# Side-chain edits in a minibinder for a MarR family regulator

Target, a MarR family transcriptional regulator from Actinomycetota: MRNEPEPNWLDDEEMDAWIQVAILLSRLPHALDAQLLRDAQLTHFEYEVLASLSEAPDRTLRMSTLAELANGSLSRLSHVVTRLEKREWVQRRPCPEDGRYTNASLTGAGWDKVVETAPGYAANVRELVVDRLSRAQLRQLAAIGRRINGIPPGSRQPTAYRSSTTPDSKARD

Starting binder, 65 residues: SKRLEKALELYEEFVENFEEQVEDVLNSPAFTDEEARYIVEEKFEDFEYVTRIFFDIFEQLEKKQ

The site was mostly helical. It ran from a hydrophobic stretch of the target (W9, M15, W18, I19, I23) past S26 and H30 to a basic region (R76, R83, R87). The binder met it with two helices and their connecting loop.

All structures and effects on binding described here were computed, and none was measured in a laboratory. Each variant was made from the best design so far, and its edits were kept only if it improved on that design.

## 1. I53L

Binder I53, in the second helix, rested against target W18. Relative to the starting design, I53L was predicted to weaken the interaction. Leucine kept W18 and reached target A22, but binder F54 lost target S26, and the binder's A30 backbone lost its hydrogen bond to target R87. The differently branched side chain may have shifted how the helix sat.

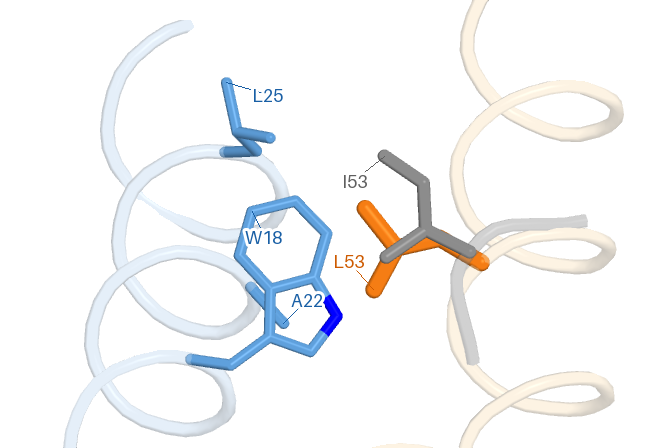
Binder edit I53L beside target W18, A22 and L25, with the old side chain gray, the new one orange and target residues blue. Dashes in these pictures mark polar contacts in a single prediction; only those that persist from model to model count as bonds in the text.

## 2. A30G/L61S

Binder A30, in the loop, touched target Q41 and hydrogen-bonded through its backbone to R87, while binder L61, in the second helix, lay against target M15. Next to the starting design, this variant was predicted to bind far worse. G30 only grazed target R87, and S61 made no stable contact. A more flexible loop or the lost hydrophobic contact could each have been responsible.

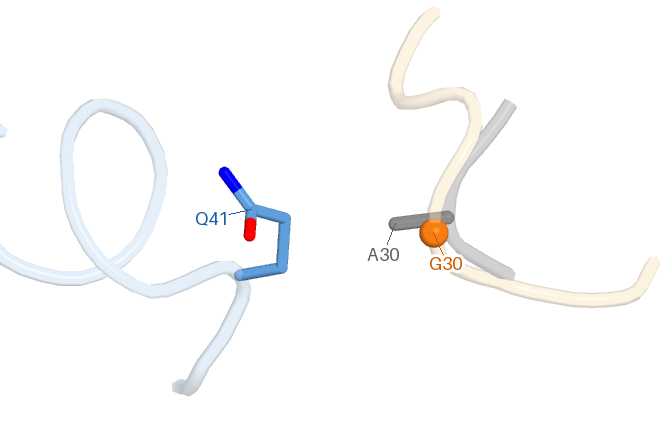
Binder edit A30G near target Q41.

## 3. K64H

Binder K64, at the end of the second helix, formed a salt bridge with target D12 and a hydrogen bond to the target's L10 backbone. With K64H, predicted affinity held about steady. Histidine gave up both interactions and leaned on target W9, so the ring contact may have offset them, or this end may have contributed little.

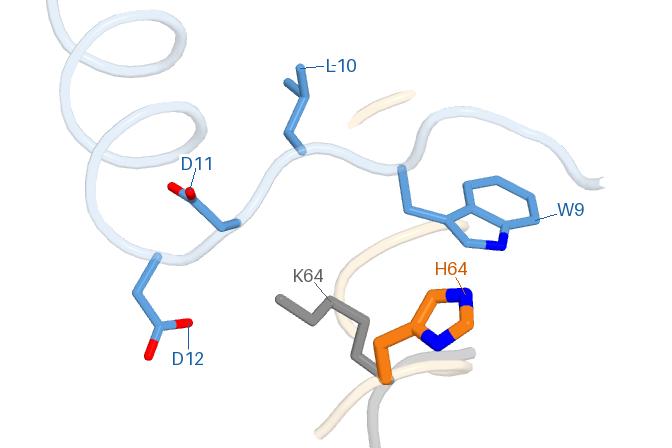
Binder edit K64H with target W9, L10, D11 and D12.

## 4. F31A

Binder F31, in the loop, sat against target L37. In the prediction, F31A appeared to impair binding severely. The variant could not be placed reliably on the target, leaving no contacts to interpret. Since the ring was the only thing removed, it probably helped anchor or shape the loop.

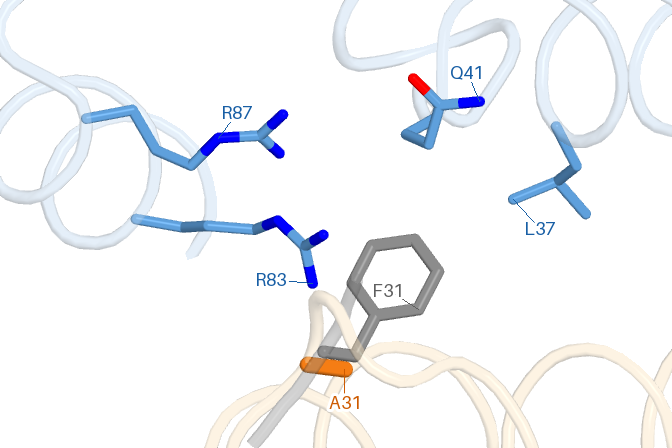
Binder edit F31A with target L37, Q41, R83 and R87.

## 5. E35L/K43R

In the binder's second helix, E35 touched target R83 and paired with R87, and K43 formed a salt bridge with target D33. Carrying E35L/K43R, the binder was predicted to bind far worse than the starting design. Its position on the target was uncertain. Removing an acid from beside the target's arginines was a plausible cause, although the bulkier arginine at binder position 43 could not be excluded.

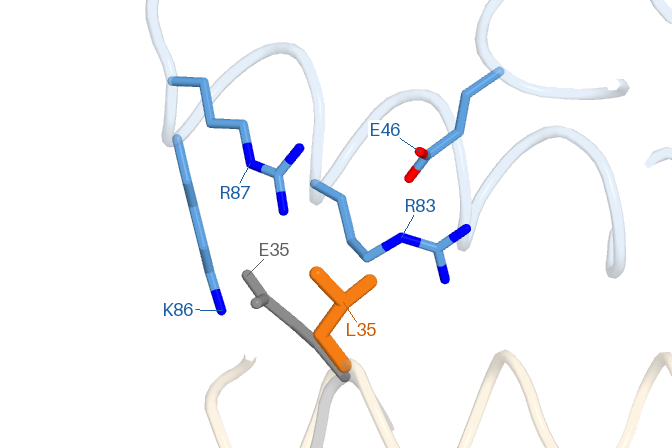
Binder edit E35L, laid onto the earlier design's pose, with target E46, R83, K86 and R87.

## 6. F14M/F31V

Binder F14, in the first helix, contacted target S26, and binder F31 contacted target L37. Relative to the starting design, F14M/F31V made the modelled interaction much weaker. No dependable binding arrangement emerged. Given the F31A result, losing the loop's ring might have sufficed, and the effect of methionine remained unknown.

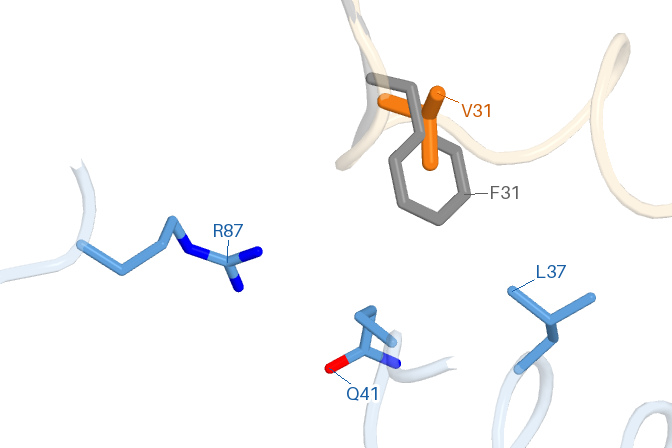
Binder edit F31V with target L37, Q41 and R87.

## 7. F31Y

This edit added a hydroxyl to binder F31, the loop residue beside target L37. Next to the starting design, the F31Y variant was predicted to bind better, and it became the best design so far. Tyrosine lay against target E46 and R83 and hydrogen-bonded to E46 and the T43 backbone. Binder E35 switched its salt bridge from target R87 to K86, and binder E20 reached target H30, while binder Q21 and A30 lost hydrogen bonds. Tyrosine probably succeeded by keeping the ring that alanine and valine lacked while adding a polar anchor.

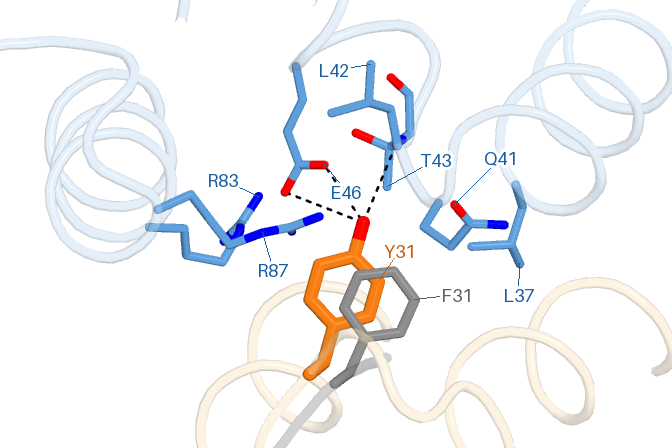
Binder edit F31Y with target L37, Q41, L42, T43, E46, R83 and R87.

## 8. A30L/K43L

Binder A30 touched target Q41, and binder K43 was paired with target D33. With A30L/K43L, predicted affinity fell sharply. L30 still met target Q41, but L43 scarcely reached D33, and binder Y31 lost its hydrogen bonds to target T43 and E46. Either the missing salt bridge or extra bulk in the loop may have unsettled the tyrosine.

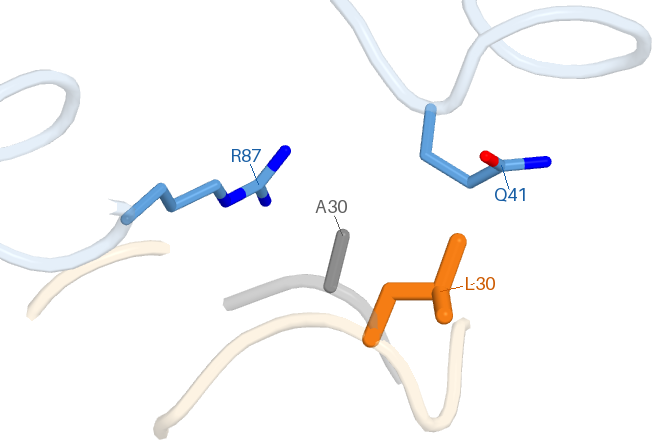
Binder edit A30L with target Q41 and R87.

## 9. E13Y

Binder E13, in the first helix, formed a salt bridge with target R27. E13Y appeared to impair binding in the model. Tyrosine found no lasting contact with the target, which suggested that charge pairing with the arginine was worth more here than an aromatic surface.

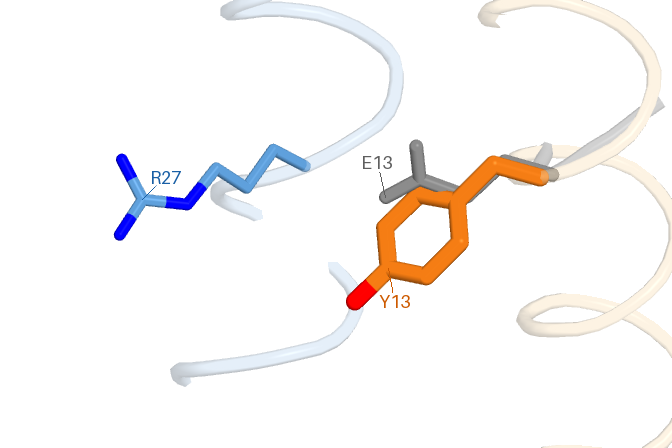
Binder edit E13Y near target R27.

## 10. E42K/K64F

In the binder's second helix, E42 lay along target R76 and formed a salt bridge with it, while K64 paired with target D12. Carrying E42K/K64F, the binder was predicted to bind worse than the best design so far. K42 still touched target R76, and F64 moved onto target W9. Because histidine had made a similar move at no evident cost, placing a positive charge beside R76 was the likelier cause, though it was not tested alone.

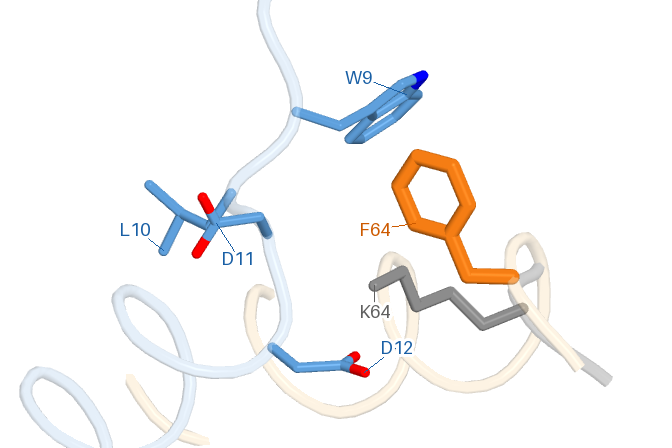
Binder edit K64F with target W9, L10, D11 and D12.

## 11. E42D

This edit shortened binder E42, the acidic partner of target R76. Relative to the best design so far, E42D left the predicted interaction neither clearly stronger nor weaker. Aspartate kept both the contact and the salt bridge, although binder E20 lost touch with target H30. The long, flexible arginine could presumably accommodate either acid.

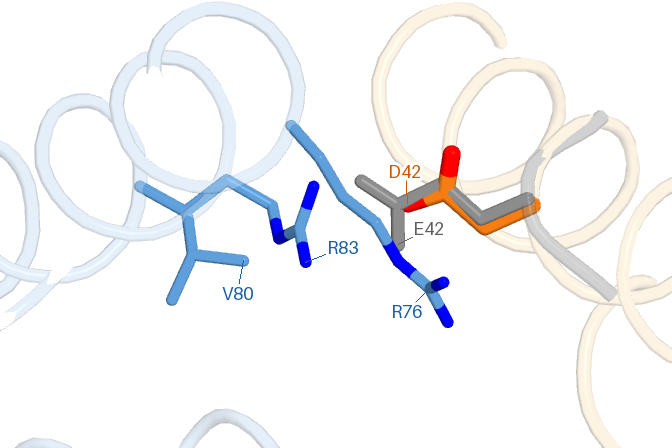
Binder edit E42D with target R76, V80 and R83.

## 12. F14H

Binder F14 presented a nonpolar ring to the hydroxyl-bearing target S26. Next to the best design so far, the F14H variant was predicted to bind better, and the edit was carried forward with F31Y. Histidine kept the contact and added a hydrogen bond to the serine, the likely source of the gain. Elsewhere, binder Y31 picked up target L37, binder F54 lost target S26, and binder E45 replaced E42 in the salt bridge with target R76.

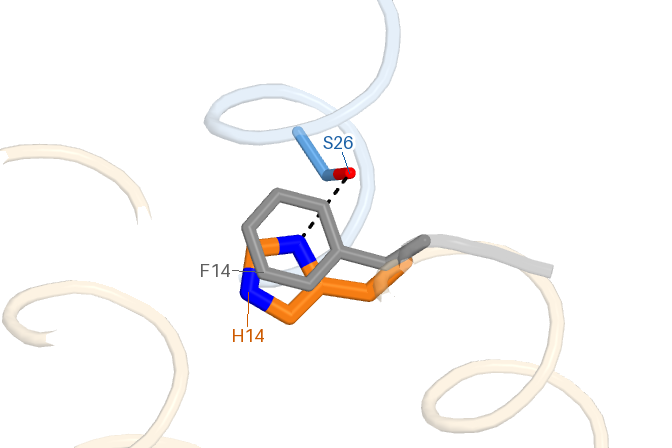
Binder edit F14H beside target S26.

## 13. E42Q/V50A

Binder E42 now simply rested on target R76, and binder V50, midway along the second helix, touched target L25. With E42Q/V50A, computed affinity dropped steeply. Q42 stayed against target R76, but A50 had no consistent contact. Binder E45 also lost its salt bridge to target R76, and binder Q21 its hydrogen bond to target D33. A gap in the hydrophobic packing, reduced negative charge, or both could explain the drop.

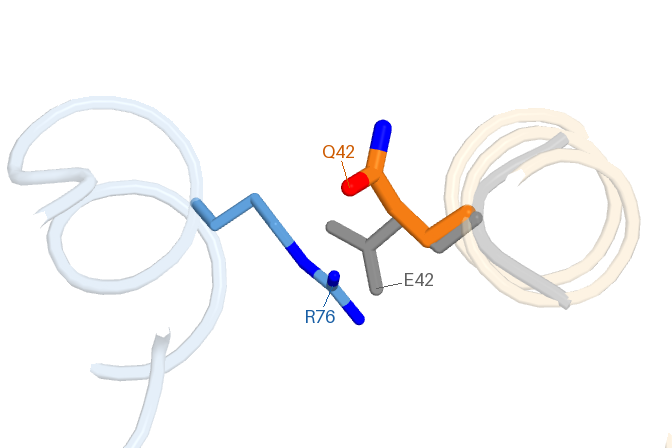
Binder edit E42Q beside target R76.

## 14. N17T

Binder N17, in the first helix, touched target H30 and shared a backbone hydrogen bond with it. N17T appeared to have little effect on predicted binding. Threonine kept the contact without the hydrogen bond, suggesting that this bond contributed little.

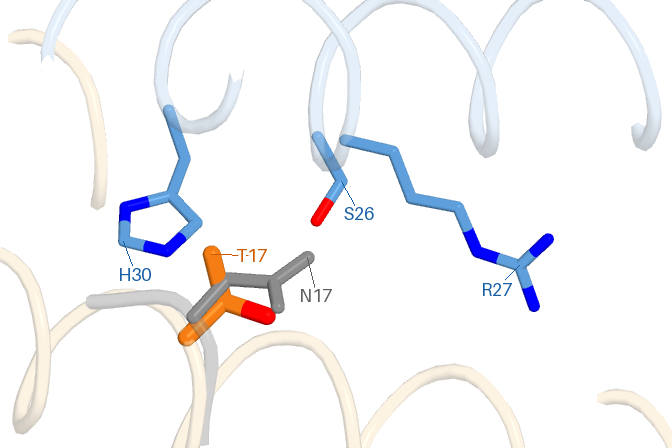
Binder edit N17T with target S26, R27 and H30.

## 15. E42D

E42D was tried again, now alongside H14, where binder E42 touched target R76 without a salt bridge. Carrying it, the binder was predicted to bind much like the best design so far. Aspartate formed a salt bridge and a backbone hydrogen bond with target R76, while binder Y31 lost target L37. The added bonds may have been redundant, as binder E45 already paired with that arginine.

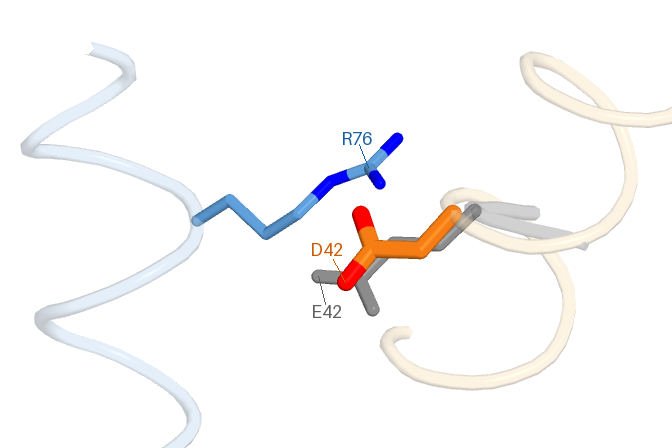
Binder edit E42D beside target R76.

## 16. R3K

Binder R3, at the start of the first helix, touched target D12 and I19 and formed salt bridges with D12 and D16. Relative to the best design so far, R3K left the modelled interaction about as strong. Lysine kept target D16 and I19 and exchanged D12 for M15, so the arginine's particular geometry seemed dispensable.

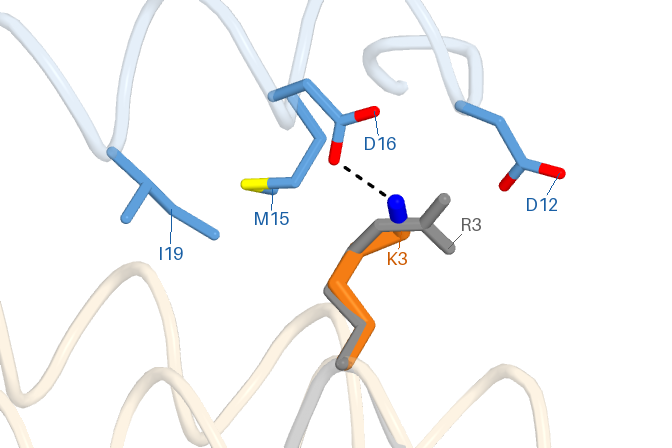
Binder edit R3K with target D12, M15, D16 and I19.

## 17. Q21L/K63A

Binder Q21, in the first helix, touched target H30 and hydrogen-bonded to D33, while binder K63, near the C-terminus, only brushed target W9. Next to the best design so far, this variant was predicted to bind better, and both edits were kept. L21 lay against target D33, and A63 settled on target W9. Binder V50 gained target S26, whereas binder A30 and F54 lost target Q41 and A22, respectively. Leucine and alanine both favor helices and may have fitted more snugly, but neither could be credited separately.

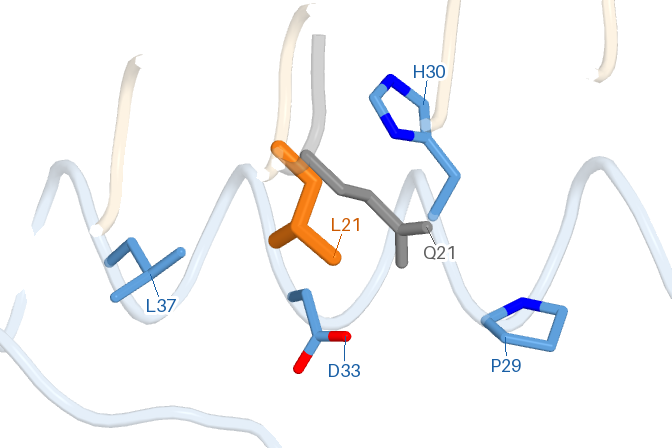
Binder edit Q21L with target P29, H30, D33 and L37.

## 18. R3Q

This edit removed the charge from binder R3, which paired with target D12 and D16 and touched I19. With R3Q, predicted affinity stayed roughly level. Glutamine hydrogen-bonded to the target's D12 backbone and touched M15, and binder V50 lost target S26. Together with R3K, this suggested that the salt bridges at this end were replaceable.

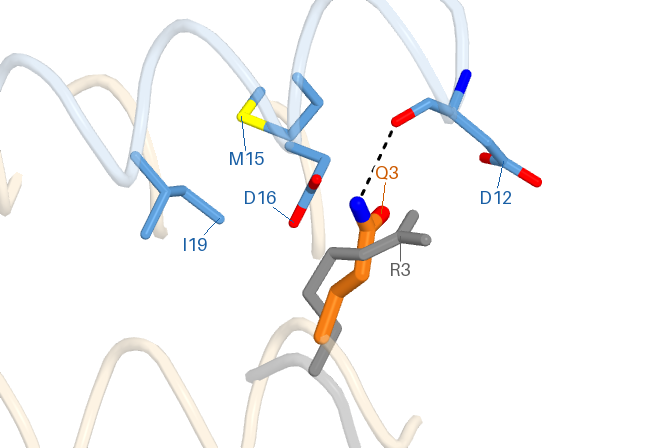
Binder edit R3Q with target D12, M15, D16 and I19.

## The final design and the target's preferences

The best design overall was variant 17, carrying F14H/Q21L/F31Y/K63A. It was predicted to bind far better than the starting design, with a confidently modelled interface.

Final binder: SKRLEKALELYEEHVENFEELVEDVLNSPAYTDEEARYIVEEKFEDFEYVTRIFFDIFEQLEAKQ

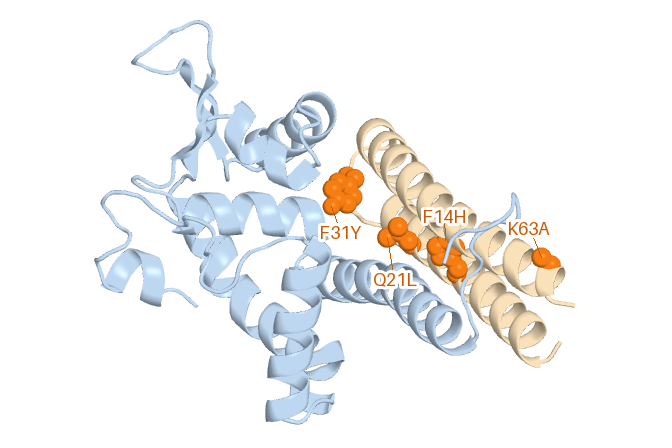
The final complex, with the target pale blue, the binder pale orange and side chains that differ from the start as orange spheres.

The predictions favored rings that could also form hydrogen bonds: tyrosine at binder position 31, reaching target E46 and the T43 backbone, and histidine at binder position 14, against target S26. They also favored an acid at binder position 13, opposite target R27, and isoleucine over leucine at 53, on target W18. L21 and A63 were favored as a pair.

In the final model, binder V50, I53, I57 and L61 covered the target's hydrophobic stretch, binder E35, E42, E45 and D46 faced its basic region, and binder K43 paired with target D33. Binder positions 3, 17 and 64 tolerated the single edits tried, and position 42 accepted either acid.

The predictions argued against removing the ring at binder position 31 or the charge at 13. With less certainty, because these edits came in pairs, they also disfavored shrinking binder V50 or L61, replacing A30 or K43, and removing the acids at 35 and 42.